Student: The target is Prefoldin subunit 5: MAQPVPAGELPLPQLELLKGQLDQEVEFLSSSIAQLKVVQTKYVEAKDCLNVLNKSNEGKDLLVPLTSSMYVPGKLSDVERVLIDIGTGYYVEKSADDARDFFKRKIDFLTKQMEKIQPALQEKHAMKQAVVEVMSQKIQQLTALGAAQGATTKA

The starting minibinder is: DLISVMIRDEEGVLAMIFIDEDEGYPVNVRVGGQLFYMERSADAARAALEGVEDPEARREVARNIAREAIREAKRLANQ

Computed backbone of the complex, before any changes:
Amino acid sequence: MAQPVPAGELPLPQLELLKGQLDQEVEFLSSSIAQLKVVQTKYVEAKDCLNVLNKSNEGKDLLVPLTSSMYVPGKLSDVERVLIDIGTGYYVEKSADDARDFFKRKIDFLTKQMEKIQPALQEKHAMKQAVVEVMSQKIQQLTALGAAQGATTKA
Amino acid sequence: DLISVMIRDEEGVLAMIFIDEDEGYPVNVRVGGQLFYMERSADAARAALEGVEDPEARREVARNIAREAIREAKRLANQ
Repeated sequence: MAQPVPAGELPLPQLELLKGQLDQEVEFLSSSIAQLKVVQTKYVEAKDCLNVLNKSNEGKDLLVPLTSSMYVPGKLSDVERVLIDIGTGYYVEKSADDARDFFKRKIDFLTKQMEKIQPALQEKHAMKQAVVEVMSQKIQQLTALGAAQGATTKA
Repeated sequence: DLISVMIRDEEGVLAMIFIDEDEGYPVNVRVGGQLFYMERSADAARAALEGVEDPEARREVARNIAREAIREAKRLANQ
């Protein structure tokens, strides 16, 4: 098993490689949060649509055409049953209450995922900042060494 | 409860997986600048973790699932 090496002991080319890897990880975690938010928004919108539909149409009467000049009383039938895409290309019929519970659980699960990514993102960002600081210090040391060598030659 | 891991394979491909035995397991995988989101059922999550109680062994199951997801994402990216 390789032992961990502190960043201060790595040469600049290896620090540049490490920074690139951390950049990729930060971008990956950031874009993952953004994608999870897009997915969550779709479930929130579906839940909101279901709530609006039920309130708007509960118990309303409407006229159902039998012929072009004859109508009968009717009701918007069974707004309590909906079809939900379960992510496999198949739809499952659920009661309106079961559909609301399904959307709520998916929304909550996506929140949990984002809550796990946030500290991981902060950790990778902090590691990247530490690597950049070490790189800056090494560049400063090389510049100072060059300045000292130049002053010696001028003497 | 909720297991989360992030891995990088030998080619530098990143994946992050969450496993929840009640909700399933989404996996995010980045291949060639493209982000794939893949989801499996709670039944699949329970089956994968059946009989595995040690927390580190459960995390290793998650890592193996993430490796399989990377293979799938690479196949999809090459279509």

All structures here are models, so every effect on binding is predicted rather than measured.

I'm worried S4E might wreck binding. Should I be?

Tutor: No, it is predicted to enhance it, so E4 carries forward. On the binder's first strand, serine and glutamate alike only graze target K116. Elsewhere, binder D22 gains a backbone hydrogen bond with target R105 and binder Y37 meets target V39, while binder L2 leaves target K112. Attraction to the lysine may help, but the local contacts don't explain the gain.

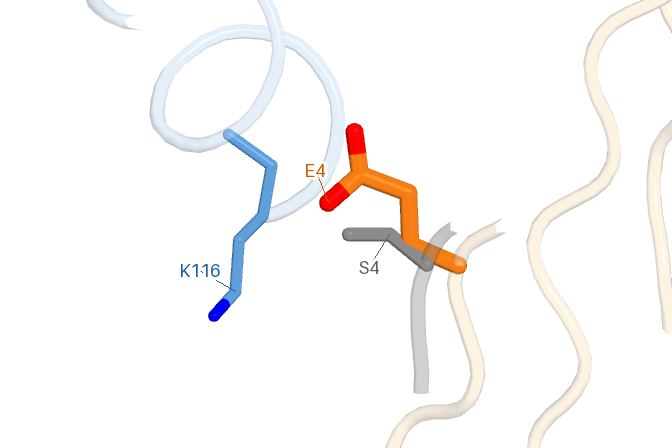
S4E beside target K116, with the old side chain gray, the new one orange and target residues blue. In every panel, a dashed line is a polar contact in that particular model; the text follows the consensus of the predictions, so the two can differ.

Student: Is the interaction likely to be reinforced by N28L?

Tutor: No, it is predicted to be severely undermined, so N28 stays. In strand 3, asparagine rests against target F28. Leucine also reaches target Q35 and L36, while binder M6 loses target L29. Since the added contact brings no benefit, this site may need a side chain with a polar group.

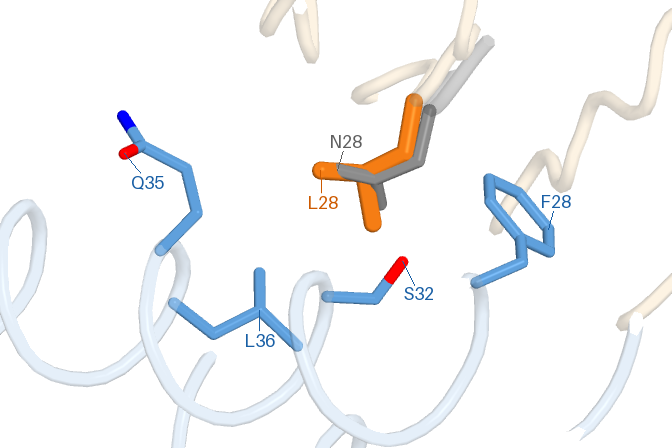
N28L with target F28, S32, Q35 and L36.

Student: Do M16A and L35G give better affinity than the best design so far has?

Tutor: No, far poorer predicted affinity, and both are dropped. Binder M16, in strand 2, nestles against target F28, L29 and I117, while binder L35, in strand 4, covers target F28, S31 and Q35. With both trimmed, the candidate cannot be placed reliably. Lost hydrophobic packing is a plausible cause, though neither substitution can be blamed individually.

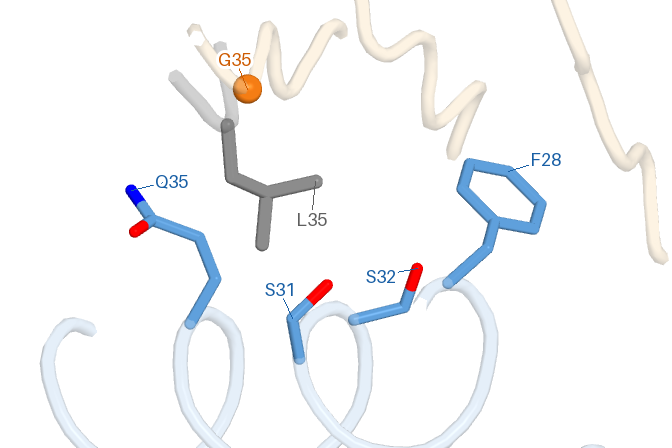
L35G with target F28, S31, S32 and Q35.

Student: Should I worry that R8D might ruin binding?

Tutor: Yes, binding is predicted to worsen sharply, so R8 stays. This strand 1 arginine hydrogen-bonds to target Q24 and the backbone of Q21, and forms a salt bridge with target E25. With aspartate, no dependable binding arrangement emerges, perhaps because its negative charge repels that glutamate.

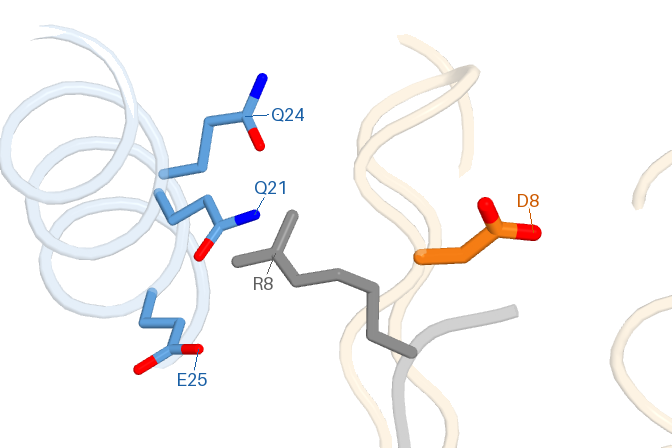
R8D laid onto the earlier design's pose, with target Q21, Q24 and E25.

Student: Are P26T and N64R likely to reinforce the interaction?

Tutor: Yes, the predicted gain is large, and this becomes the best design so far. In strand 3, proline lies against target F109 and Q113, whereas threonine touches Q113 and hydrogen-bonds to it. Binder N28 also gains target S32. Binder position 64, in helix 2, has no lasting target contact either way. The new hydrogen bond is an appealing explanation, but the substitutions arrive together, so the credit stays with the pair.

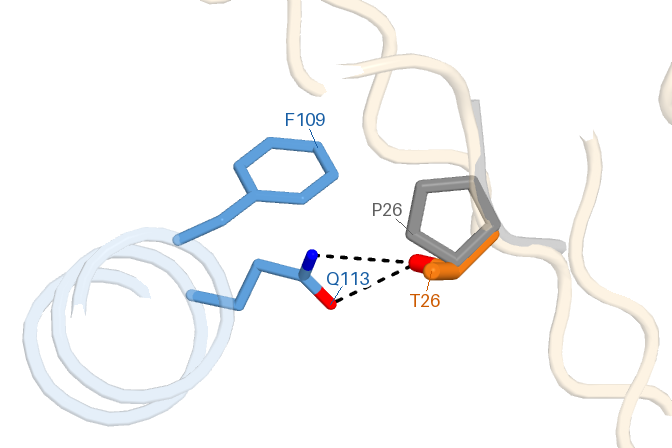
P26T with target F109 and Q113.

Student: Does N28Y improve affinity over that design?

Tutor: No, predicted affinity is about equal, so N28 remains. Tyrosine keeps asparagine's contacts with target F28 and S32, reaches L36 and hydrogen-bonds to Q113. There appears to be room for bulk, and its hydroxyl may supply the polarity leucine lacks, although the leucine candidate has a different background.

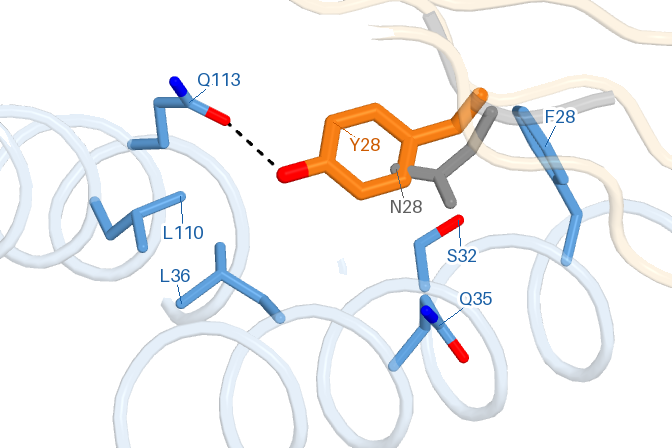
N28Y with target F28, S32, Q35, L36, L110 and Q113.

Student: I'm worried E4S with T26P might wreck binding. Should I be?

Tutor: Yes, binding is predicted to be much weaker, so E4 and T26 stay. Serine settles against target K116, but proline loses the hydrogen bond to target Q113 and only brushes F109. The binder shifts, its N28 leaving target F28 and its E23 losing a backbone hydrogen bond with target K106. This candidate still carries R64, so N64R alone does not reproduce the improvement.

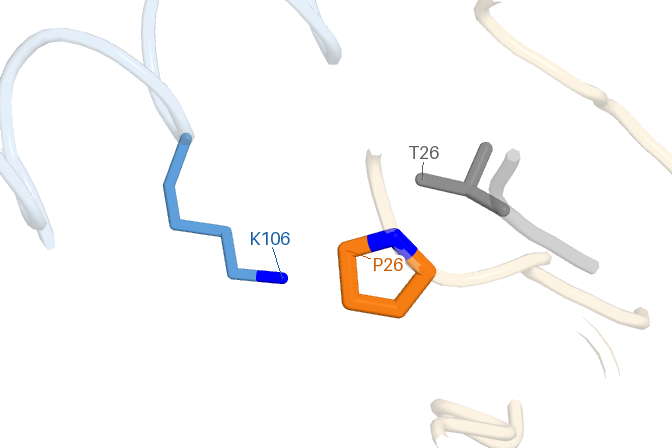
T26P near target K106, with the old binder laid onto the new pose.

Student: Would E23V and L35F reinforce the interaction?

Tutor: No, it is expected to stay as it is, and neither is kept. In strand 3, valine gives up glutamate's salt bridge with target R105, but lies against R105, K106 and F109 and retains the backbone hydrogen bond. Phenylalanine adds target S32 to leucine's contacts, while binder N28 loses S32 and binder R30 loses its hydrogen bond to target S31. Gains and losses may cancel.

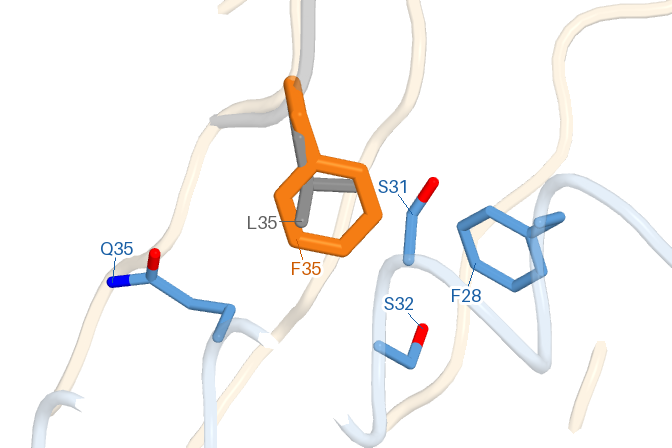
L35F with target F28, S31, S32 and Q35.

Student: Does F18D give better affinity than the best design so far has?

Tutor: No, computed affinity is about equal, and F18 stays. The strand 2 ring spans target Q113, K116 and I117, whereas aspartate keeps only Q113. Binder L2 picks up target K112 and Q113, and binder E4 meets target K116, which may compensate.

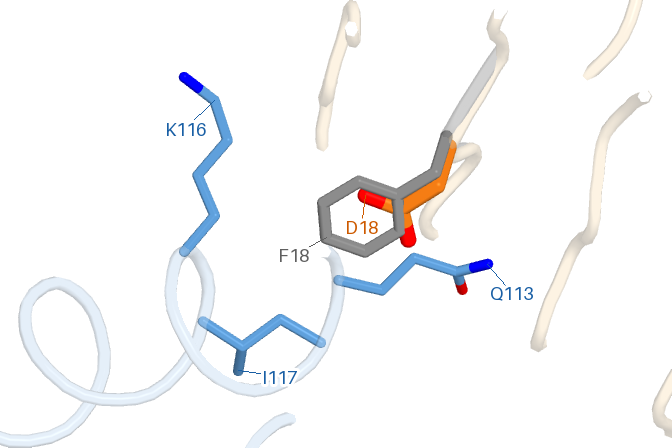
F18D with target Q113, K116 and I117.

Student: Could F18E with L35I spoil binding?

Tutor: No, the predictions suggest they leave binding alone, and neither carries forward. Glutamate keeps the ring's contacts with target Q113 and I117, but not K116. Isoleucine, similar to leucine in size and oiliness, covers the same target F28, S31 and Q35. Binder M16 loses target L29 and I117, perhaps offset by new contacts from binder L2 and E4.

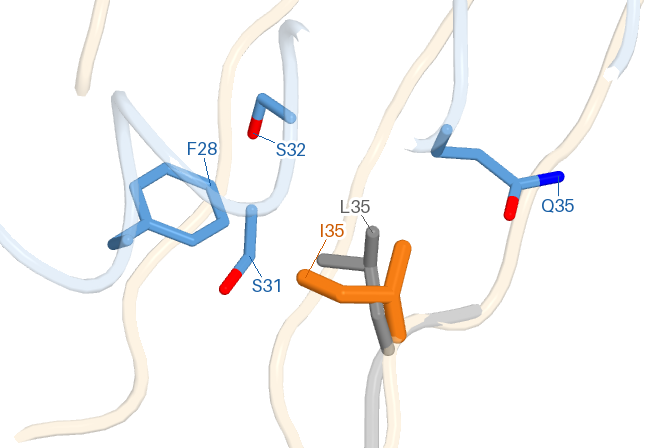
L35I with target F28, S31, S32 and Q35.

Student: Is E10S likely to reinforce the interaction?

Tutor: No, the modelled interaction is essentially unchanged, so E10 remains. Neither residue in this binder loop holds a steady contact with the target, which probably explains the indifference.

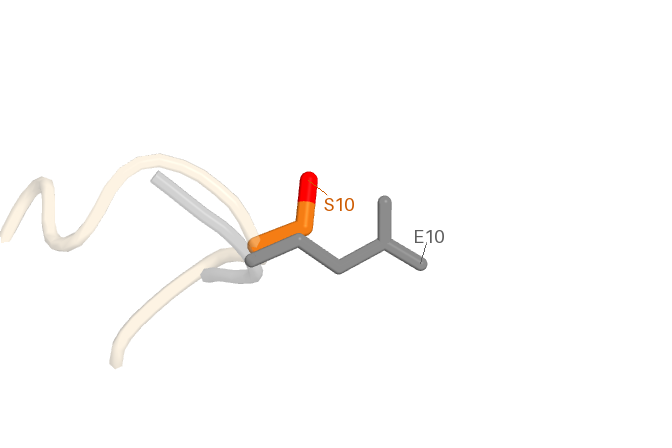
E10S, with no target residue close enough to be drawn.

Student: Does E23D beat the best design so far on affinity?

Tutor: No, expected affinity is about equal, and E23 stays. The shorter acid preserves the salt bridge with target R105, the backbone hydrogen bond with K106 and the contact with F109, so either length seems to fit.

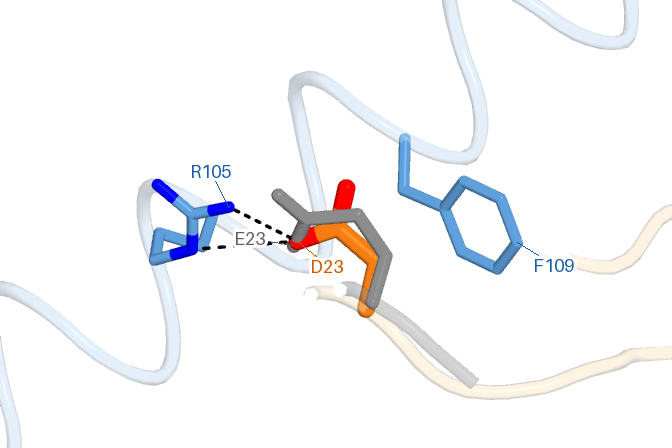
E23D with target R105 and F109.

Student: Should I be worried about Y37M with E39I?

Tutor: Yes, binding is predicted to worsen, so both strand 4 substitutions are dropped. Methionine keeps tyrosine's contacts with target Q35, L36 and V39. Isoleucine forfeits glutamate's hydrogen bond to target Y43 and salt bridge with K106, and scarcely reaches target V39. Those polar losses may matter, but neither substitution is tested alone.

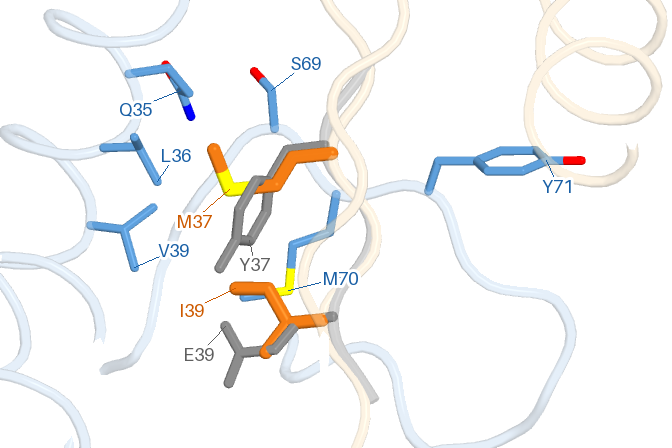
Y37M and E39I, the old binder laid onto the new pose, with target Q35, L36, V39, S69, M70 and Y71.

Student: Is the interaction likely to be reinforced by L14I and F18G?

Tutor: No, it is predicted to stay much the same, and neither is kept. In strand 2, isoleucine meets target Q24, E25 and F28 just as leucine does. Glycine sheds the ring's packing and only skims target F109 and Q113. Binder L2 may again compensate, gaining target K112 and Q113 and a backbone hydrogen bond with K116.

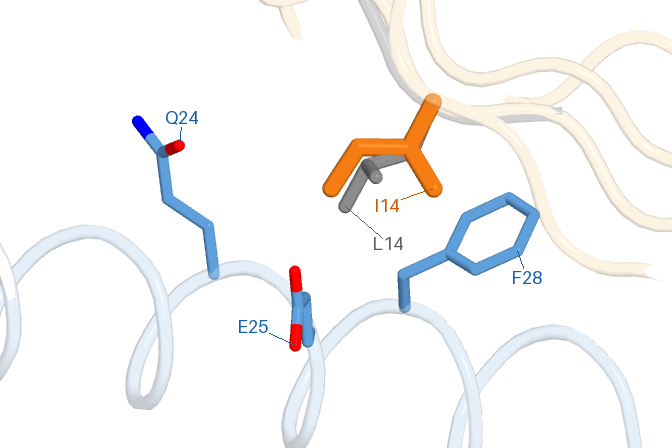
L14I with target Q24, E25 and F28.

Student: Do G12H and R40A give this binder better affinity?

Tutor: No, predicted affinity is about equal, so neither is adopted. In strand 2, glycine hardly reaches target Q24, while histidine forms a backbone hydrogen bond with it. In strand 4, arginine and alanine both just graze target K106. Binder E39 loses its salt bridge with that lysine, without evident net cost.

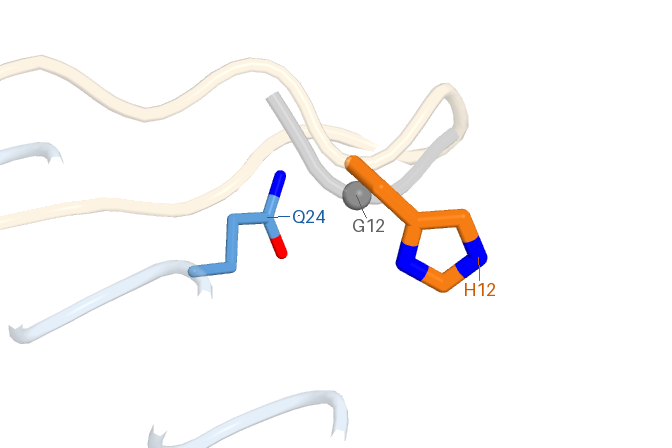
G12H with target Q24.

Student: I'm worried R8A might wreck binding. Should I be?

Tutor: No, it seems to leave predicted binding alone, and R8 stays. Alanine abandons arginine's contacts with target Q21, Q24 and E25, while binder E39 gains packing against target Y43. Those arginine contacts thus look dispensable, suggesting that R8D suffers from what aspartate introduces, such as charge repulsion or a poor fit to a strand.

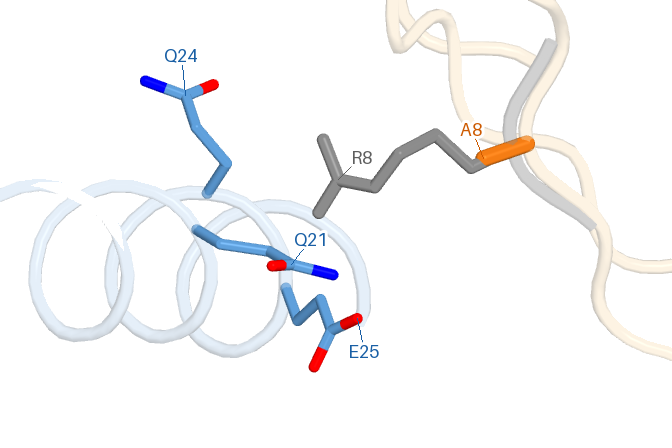
R8A with target Q21, Q24 and E25.

Student: Which candidate is best overall?

Tutor: The one carrying S4E, P26T and N64R, predicted to bind far better than the starting design: DLIEVMIRDEEGVLAMIFIDEDEGYTVNVRVGGQLFYMERSADAARAALEGVEDPEARREVARRIAREAIREAKRLANQ

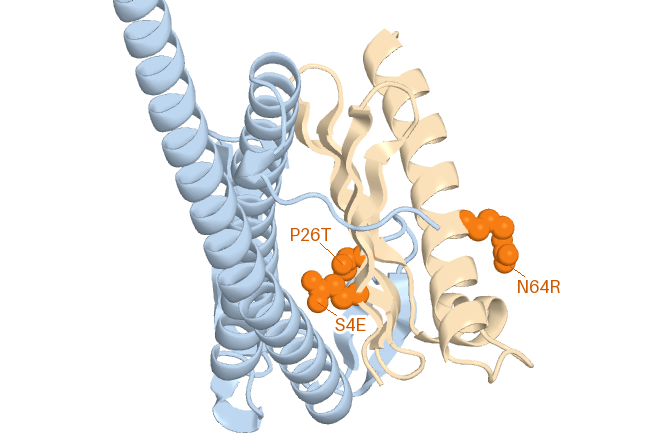
The final complex, with the target pale blue, the binder pale orange and the side chains from S4E, P26T and N64R as orange spheres.

Student: So what does this target want from a binder?

Tutor: The predictions favor a sheet laid across the target's helices, with hydrophobic binder residues L14, M16 and L35 gathered around target F28. Isoleucine at 14, and isoleucine or phenylalanine at 35, are tolerated in the combinations tried. They also favor binder E4 near target K116, binder T26 hydrogen-bonding to target Q113, and a side chain with a polar group, asparagine or tyrosine, at binder position 28. Binder Y37 and E39 are best kept together, the first against target L36 and V39, the second reaching target Y43 and K106.

Binder positions 10, 18 and 23 look forgiving, and position 8 accepts alanine despite arginine's many contacts. The changes predicted to hurt, and so to avoid, are aspartate at 8, leucine at 28, trimming M16 and L35 together, pairing Y37M with E39I, and reverting both E4 and T26.